# Designing a minibinder against ALG13

The target is the UDP-N-acetylglucosamine transferase subunit ALG13 from Vitrella brassicaformis.

Target sequence: MAERPGPTKRLFLTVGTTSFDRLVDAVDQITFLDKLAALGFSRFIMQIGKGEREPRVASHAGVSVEWFRFKPTLDDEIRAADLIISHAGAGSILEALRAQKRLLVVINDALMDNHQTEVAEAMHDDNYLTTATSPAPDVLLTKVEEALVRPLDPYPPCDRSKFYEAIQRHTGVPPVGSDDTQD

Starting binder sequence: MEKEKIKILKLFRILIEYAGDDDDEIDDVYDVLLPLINIYEKKKEKNGGKGDLKKLLESFESFANEFFKQ

Structure prediction before any mutation:
């Protein structure tokens, strides 16, 4: 009898170069790894940045867990991922979206930085990514499943002219390319 | 011209100069700042045409701090 289709999916979690210990704690749990295994994951790789909470579970239910703090580039982790979980850092979000990856952005509800949350929410409203409003374990379990199946729109190429038009509307200054002054 | 407008434009120019010839970094600057302006526009419309340029500047500054750390 042929072996059951084994888990082949890879999950990459990143908090960039910052810390998000509540998120690391929520995913470093047997119940989260059980859910990953049920969803078909076999690999879970975490970038924990400056965080103090180091993952303790190295393997469970056929899911291997690895973690690191910093690398010169995340290209390999992003390319190999079937789903990326990210903090609400704009750089992490754009890296994932430009690689055309499914992205779940987890909002740190203990932080007061509304600017990063606003970007994530705007991109959620445009159907480019999925958001979790908190790192609570039961929220993550639900949102990981949603992020894998939710119909998403492709992230568009950068349109610099839209930015120039928007900045001109609100500052009254011509687009950068038409201004020959240095300050 | 309002102080906030000047600072916003100056910060944008610094971000583009820092990105240099790297088209991906340049695109990152535009792709983050445009949603921030769009959010400002939506709030301005809801507030009877009055926008909060100081808050927009704070949003640009927050992104710039993150961007320069990468």
């Amino acid at each position: 009898m042929a072996e059951r289709p084994g888990p082949t999916k890879r999950l990459f979690l990143t908090v960039g170069t910052t810390s998000f210990d509540r998120l690391v704690d929520a995913v470093d749990q047997i119940t989260f790894l059980d859910k990953l295994a049920a969803l078909g994951f076999s690999r879970f790789i975490m970038q924990i940045g400056k965080g103090e909470r180091e993952p303790r579970v190295a393997s469970h239910a056929g899911v291997s867990v690895e973690w690191f703090r910093f690398k010169p580039t995340l290209d390999d982790e992003i390319r190999a991922a079937d789903l990326i979980i990210s903090h609400a850092g704009a750089g992490s979000i754009l890296e994932a979206l430009r690689a055309q990856k499914r992205l779940l952005v987890v909002i740190n509800d203990a932080l007061m930085d509304n600017h990063q949350t606003e970007v994530a929410e705007a991109m959620h409203d445009d159907n480019y990514l999925t958001t979790a409003t908190s790192p609570a374990p039961d929220v993550l379990l639900t949102k990981v499943e949603e992020a894998l199946v939710r119909p998403l729109d492709p992230y568009p190429p950068c349109d610099r002219s839209k930015f120039y038009e928007a900045i001109q509307r609100h500052t009254g200054v011509p687009p950068v390319g038409s201004d020959d002054t240095q300050d | 011209m309002e102080k906030e407008k000047i600072k916003i434009l100056k910060l944008f120019r610094i971000l583009i100069e820092y990105a240099g010839d790297d088209d991906d970094e340049i695109d990152d600057v535009y792709d983050v700042l445009l949603p921030l302006i769009n959010i400002y526009e939506k709030k301005k419309e809801k507030n009877g045409g009055k926008g909060d340029l100081k808050k927009l500047l704070e949003s640009f500054e927050s992104f710039a701090n993150e961007f320069f750390k990468q």

All structures and outcomes here are computed, with each verdict resting on a score for the predicted interface rather than on a laboratory measurement.

## The binder's helical faces

What happens when the starting binder, the first template, receives F12I, D28Q and Y40L?

Predicted binding is weaker. The mutant gives up aromatic rings in helices 1 and 2 and a negative charge in helix 2. Neither design can be placed reliably on the target, so contacts cannot explain the loss.

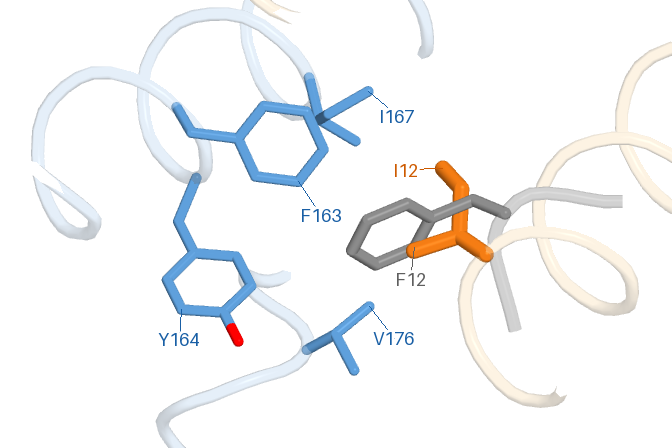
F12I is shown with the old side chain in gray, the new one in orange, and target Phe163, Tyr164, Ile167 and Val176 in blue. Here and below, any dashes link polar atoms that lie close in one sampled model; the text goes by what most predictions agree on, which may be fewer bonds.

How does I37Q, in helix 2, fare alone?

It is inferior by the score. The docking remains uncertain, but a loss on exchanging isoleucine for a polar amide suggests that this position prefers a hydrophobic side chain.

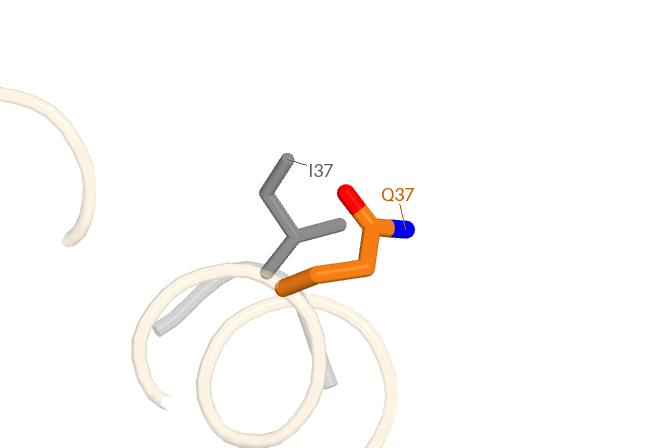
I37Q is shown with the old binder laid onto the new pose and no target residue near enough to draw.

What follows from K44F in helix 2 with K55E and E58K in helix 3?

Predicted binding is about the same. Adding a ring and swapping charges leaves the binder's placement unresolved, and the starting template stays.

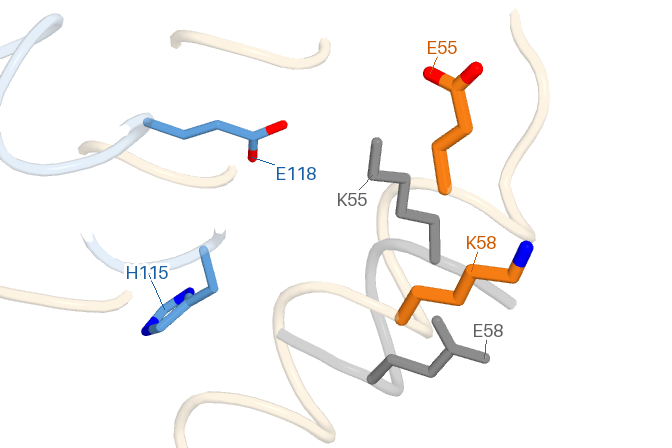
K55E and E58K appear with target His115 and Glu118.

How does a mutant combining F12Y, D28L and L33I compare?

It is expected to be a weaker binder. Helix 1 gains a hydroxyl, while helix 2 loses an acid and has a hydrophobic side chain reshaped. Without a dependable model of the complex, the cause is unknown.

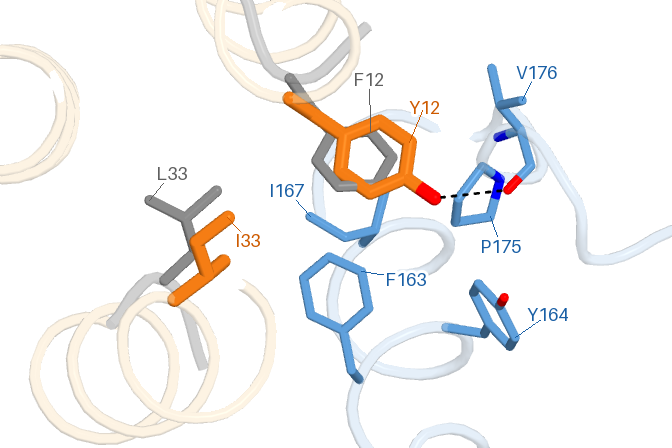
F12Y and L33I appear with target Phe163, Tyr164, Ile167, Pro175 and Val176.

What does R13E, a charge reversal in helix 1, do?

It brings a large predicted gain, and this mutant becomes the template. The binder now takes a well-defined position, yet its Glu13 has no consistent contact with the target. The effect may be indirect, perhaps relieving repulsion from nearby positive charges or stabilizing the helix.

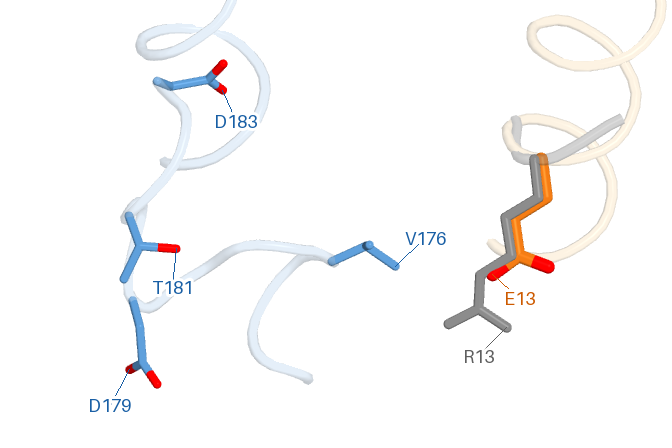
R13E appears with target Val176, Asp179, Thr181 and Asp183.

## Around target Ala90, Phe163 and Val173

What comes of I8L in helix 1 with F63Y in helix 3?

Predicted binding is stronger, and both replacements join the template. Binder Ile8 only grazes target Ile167, and Leu8 has no steady partner. Either ring at binder position 63 rests on target Ala90. Elsewhere, binder Asp24 loses a backbone hydrogen bond to target Arg98, and binder Asp31 stops packing against target Tyr155. These contacts do not explain the gain.

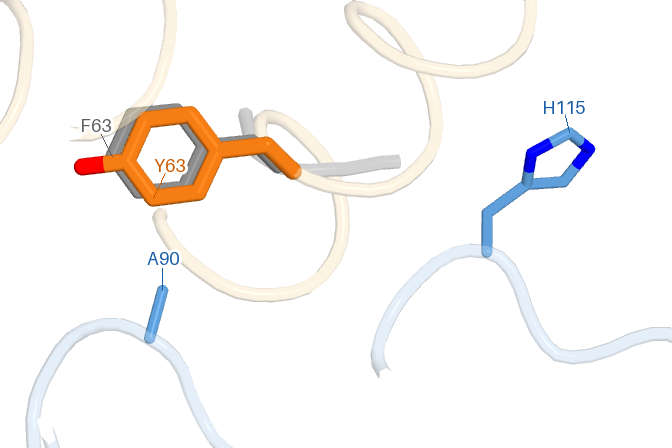
F63Y appears with target Ala90 and His115.

How do F12R and E13V in helix 1 fare alongside F60M in helix 3?

They are predicted to diminish binding sharply. In the template, binder Phe12 lies against target Phe163 and Tyr164, and binder Phe60 brushes target Ile167. The mutant has no reliable placement. Arginine may suit that aromatic patch poorly, though removing the binder's Glu13 could also matter.

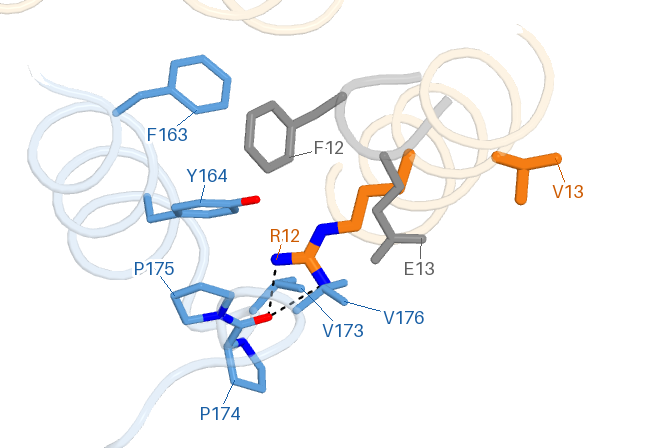
F12R and E13V appear with target Phe163, Tyr164 and Val173 through Val176.

What is the effect of F12Y with Y30V and Y40Q in helix 2?

The result is a large predicted loss. Binder Tyr30 packs against target Cys158, Arg160, Phe163 and Tyr164 and hydrogen-bonds to Tyr164, which valine no longer reaches. Binder Tyr12 also leaves Tyr164, meeting target Pro175 and Val176 instead, while Y40Q gives up packing on target His170. Lost aromatic coverage is a plausible cause, but no replacement is isolated.

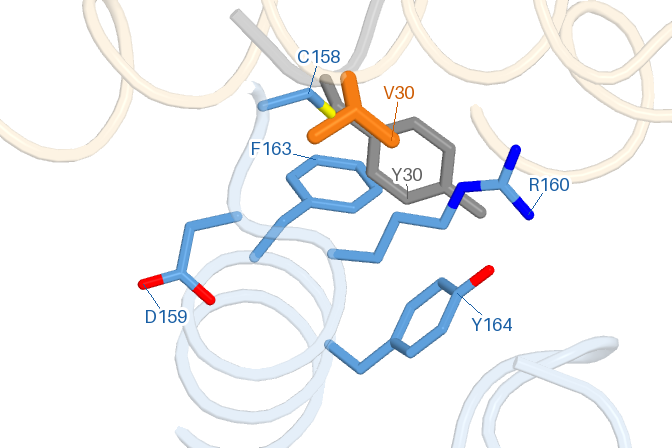
Y30V appears with target Cys158, Asp159, Arg160, Phe163 and Tyr164.

Where do L9E and E13Y in helix 1, plus E41D in helix 2, leave the design?

The mutant is far inferior by the score. Binder Glu9 still meets target Thr171 and Val173, but brings a charge to a largely nonpolar spot, which may be costly. Binder Tyr13 adds contact with Val173. The shorter binder Asp41 keeps the salt bridge to target Arg169 and the hydrogen bond to target His170, but loses packing on that histidine. Any of these changes could contribute.

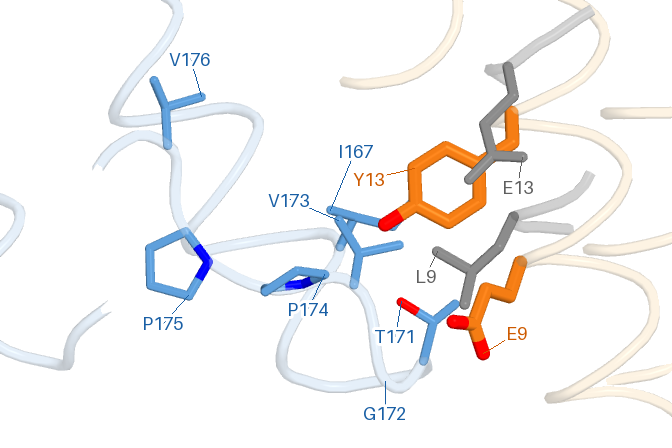
L9E and E13Y appear with target Ile167 and Thr171 through Val176.

What does Y30T do by itself?

Predicted binding is weaker. Binder Thr30 still touches target Cys158 and Phe163, but loses target Arg160 and Tyr164, including the hydrogen bond. New contacts form elsewhere without making up the difference. Threonine, like valine, seems too short to cover the surface that tyrosine spans.

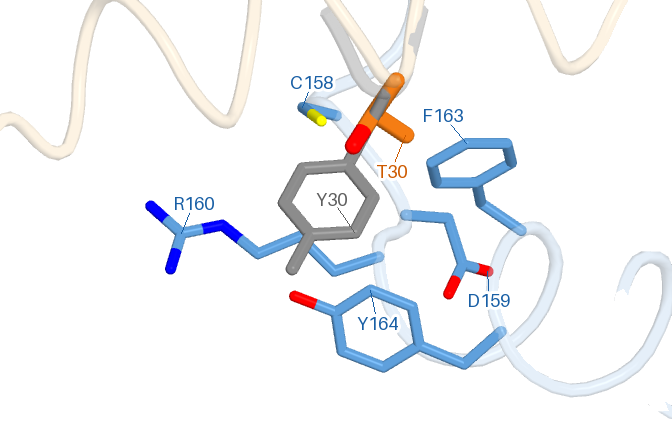
Y30T appears with target Cys158, Asp159, Arg160, Phe163 and Tyr164.

## Around target Arg98, Arg160 and His170

How does the template respond to D27V in helix 2?

The mutant is expected to be a much weaker binder. Binder Asp27 forms a salt bridge with target Arg160, a backbone hydrogen bond to target Arg98, and a packing contact with target Cys158. With valine, the docking becomes uncertain, probably because a nonpolar side chain cannot complement this positively charged site.

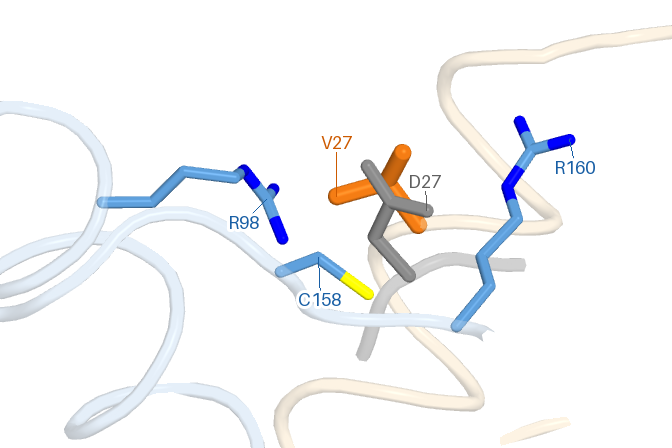
D27V appears with target Arg98, Cys158 and Arg160.

What happens when E13V is combined with D28H and L34V in helix 2?

Predicted binding is far weaker. In the template, binder Asp28 pairs with target Arg98 and rests on target Leu94, while binder Leu34 lies against target Lys162 and Phe163. The mutant cannot be positioned with confidence. The missing acid at 28, the shorter side chain at 34 and the removal of Glu13 are all possible causes.

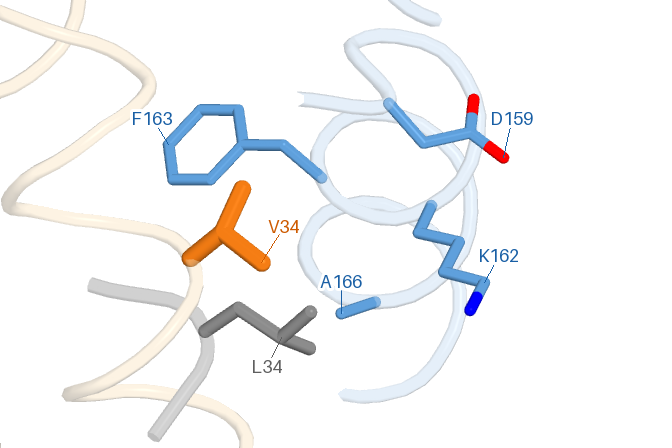
L34V appears with target Asp159, Lys162, Phe163 and Ala166.

What do G20K, E41A and K69S, one in each helix, do together?

They are predicted to boost binding, and all three enter the template. Binder positions 20 and 69 make no lasting target contact before or after. Binder Ala41 still packs on target His170, but loses glutamate's hydrogen bond to it and salt bridge to target Arg169. Meanwhile, binder Lys5 gains a hydrogen bond to the backbone of target Thr171 and contact with target Val173, and binder Leu9 reaches target Val176. The smaller alanine may let the helices settle differently, though the credit belongs to the set.

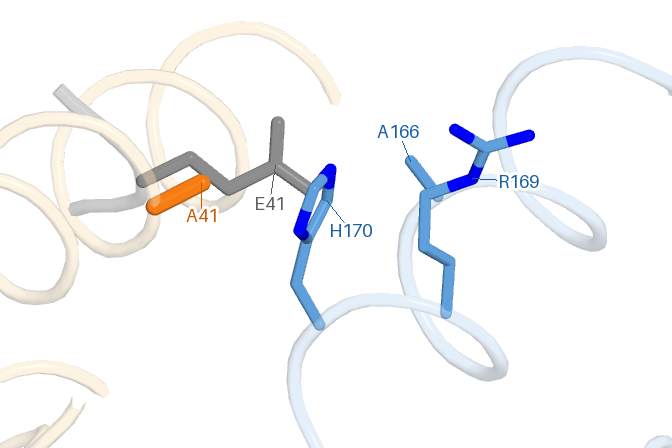
E41A appears with target Ala166, Arg169 and His170.

How does D27E fare when paired with E58K?

The pair gives a large predicted loss. Binder Glu27 only skims target Arg160, without aspartate's salt bridge or its contacts with target Arg98 and Cys158. Binder Lys58 makes glancing contact with target His115, and binder Leu36 comes away from target His115 and Val119. This mutant cannot separate the two replacements.

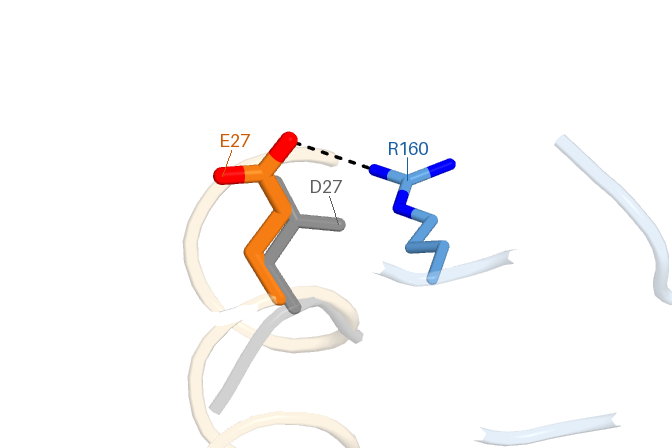
D27E appears with target Arg160, with the old binder laid onto the new pose.

And what does D27E do alone?

It too is far inferior by the score, and the complex loses its well-defined arrangement. Glutamate keeps the charge but adds a methylene group. Taken with D27V, this suggests that the site by target Arg98, Cys158 and Arg160 needs both the charge and the short reach of aspartate.

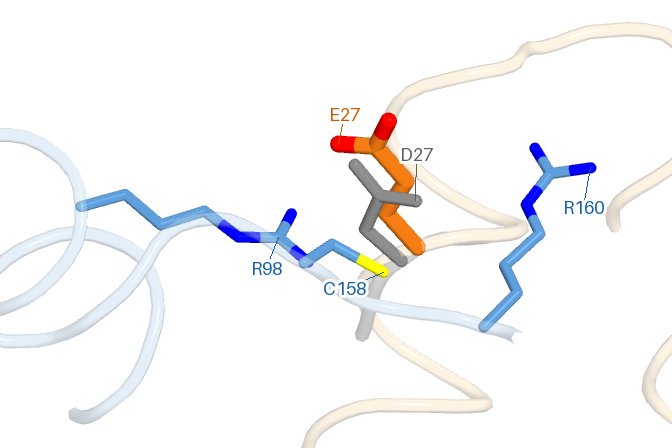
D27E appears with target Arg98, Cys158 and Arg160.

What results from A41E together with E58K and S59A in helix 3?

Predicted binding is much weaker. Binder Glu41 recovers its salt bridge to target Arg169 and hydrogen bond to target His170, but the recently gained contacts of binder Lys5 and Leu9 disappear. S59A also removes a hydrogen bond to target Glu118, while binder Lys58 has no regular partner. The cost may be shared.

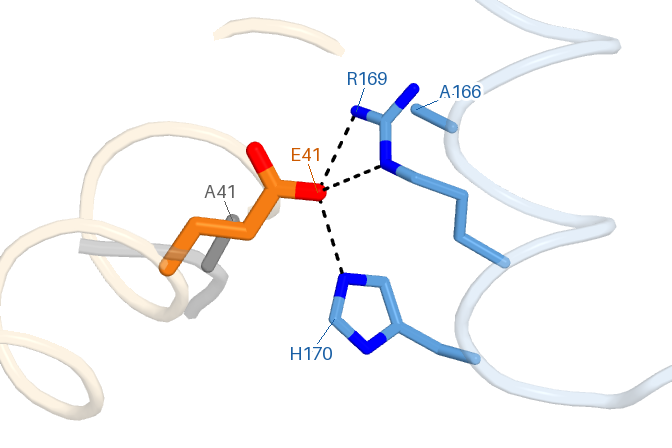
A41E appears with target Ala166, Arg169 and His170.

What if A41E is instead paired with K46E in helix 2?

This is also predicted to diminish binding greatly. Binder position 46 has no stable target contact either way. Binder Glu41 again restores its polar links, while binder Lys5 loses its hydrogen bond to target Thr171 and binder Leu9 leaves target Val176. The repetition suggests that Glu41 shifts helix 1 unfavorably, although K46E may contribute.

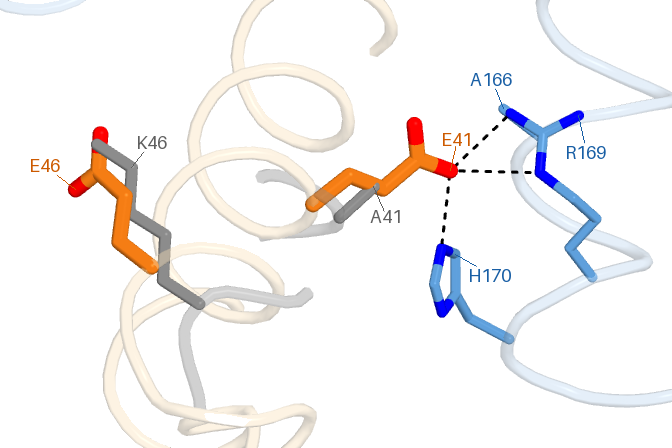
A41E and K46E are shown with target Ala166, Arg169 and His170.

## Around target Ile167 and His115

How do I37R and Y63H affect the template?

The mutant is expected to be a far weaker binder. Binder Ile37 nestles among target Phe163, Ala166, Ile167 and His170, and binder Tyr63 rests on target Ala90 and His115. With the replacements, no trustworthy placement remains. A charge in the mostly hydrophobic site of Ile37 is probably unfavorable, in line with I37Q, but Y63H could add to the loss.

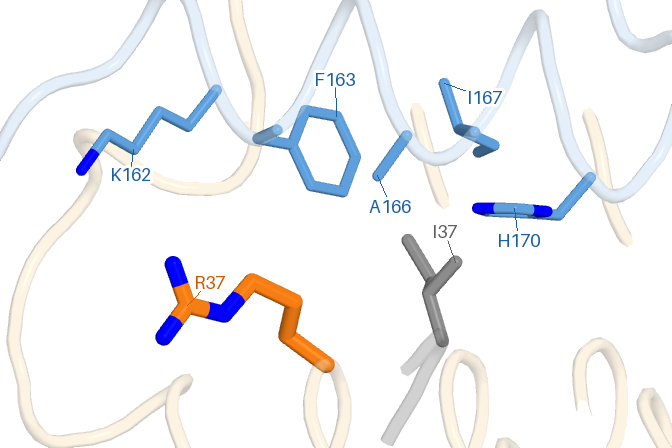
I37R appears with target Lys162, Phe163, Ala166, Ile167 and His170, with the mutant laid onto the template's pose.

## The whole interface

The best design carries I8L, R13E, G20K, E41A, F63Y and K69S. Its predicted binding is far stronger than that of the starting binder, and its interface is modelled with confidence.

Best sequence: MEKEKIKLLKLFEILIEYAKDDDDEIDDVYDVLLPLINIYAKKKEKNGGKGDLKKLLESFESYANEFFSQ

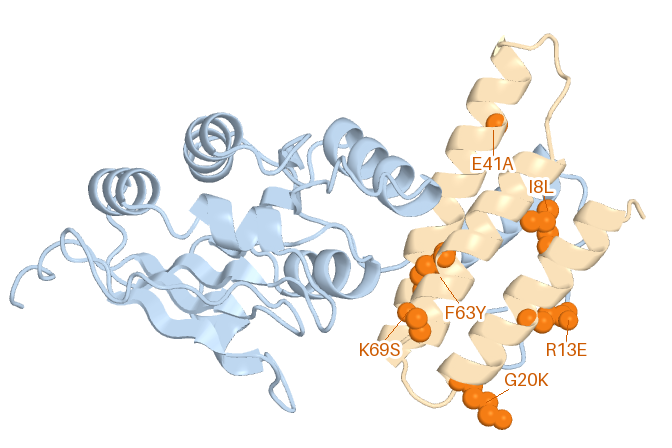
The whole complex shows the target in pale blue and the binder in pale orange, with side chains that differ from the start as orange spheres.

The predictions favor a binder whose helix 2 offers acids followed by aromatic and hydrophobic side chains. Single replacements give the firmest support to a short acid at 27 for target Arg160, a tyrosine at 30 for target Phe163 and Tyr164, and a nonpolar side chain at 37 beside target Ala166 and Ile167. In the model, binder Asp28 and Asp31 also pair with target Arg98, and binder Tyr40 covers target His170.

On the flanks, binder Leu9 and Phe12 supply hydrophobic packing, and binder Lys5 bonds to the target backbone. In helix 3, Tyr63 adds a ring against target Ala90, while the binder's Ser59, Ser62 and Glu66 provide hydrogen bonds around target His115 and Glu118. The predictions also favor glutamate over arginine at binder position 13, despite its lack of steady contact, and, less certainly, alanine at 41.

They argue against lengthening or neutralizing the binder's Asp27, shrinking Tyr30 or making Ile37 polar. On the evidence of combined replacements, they also disfavor charges at binder positions 9 and 12, and restoring an acid at 41 merely for its salt bridge.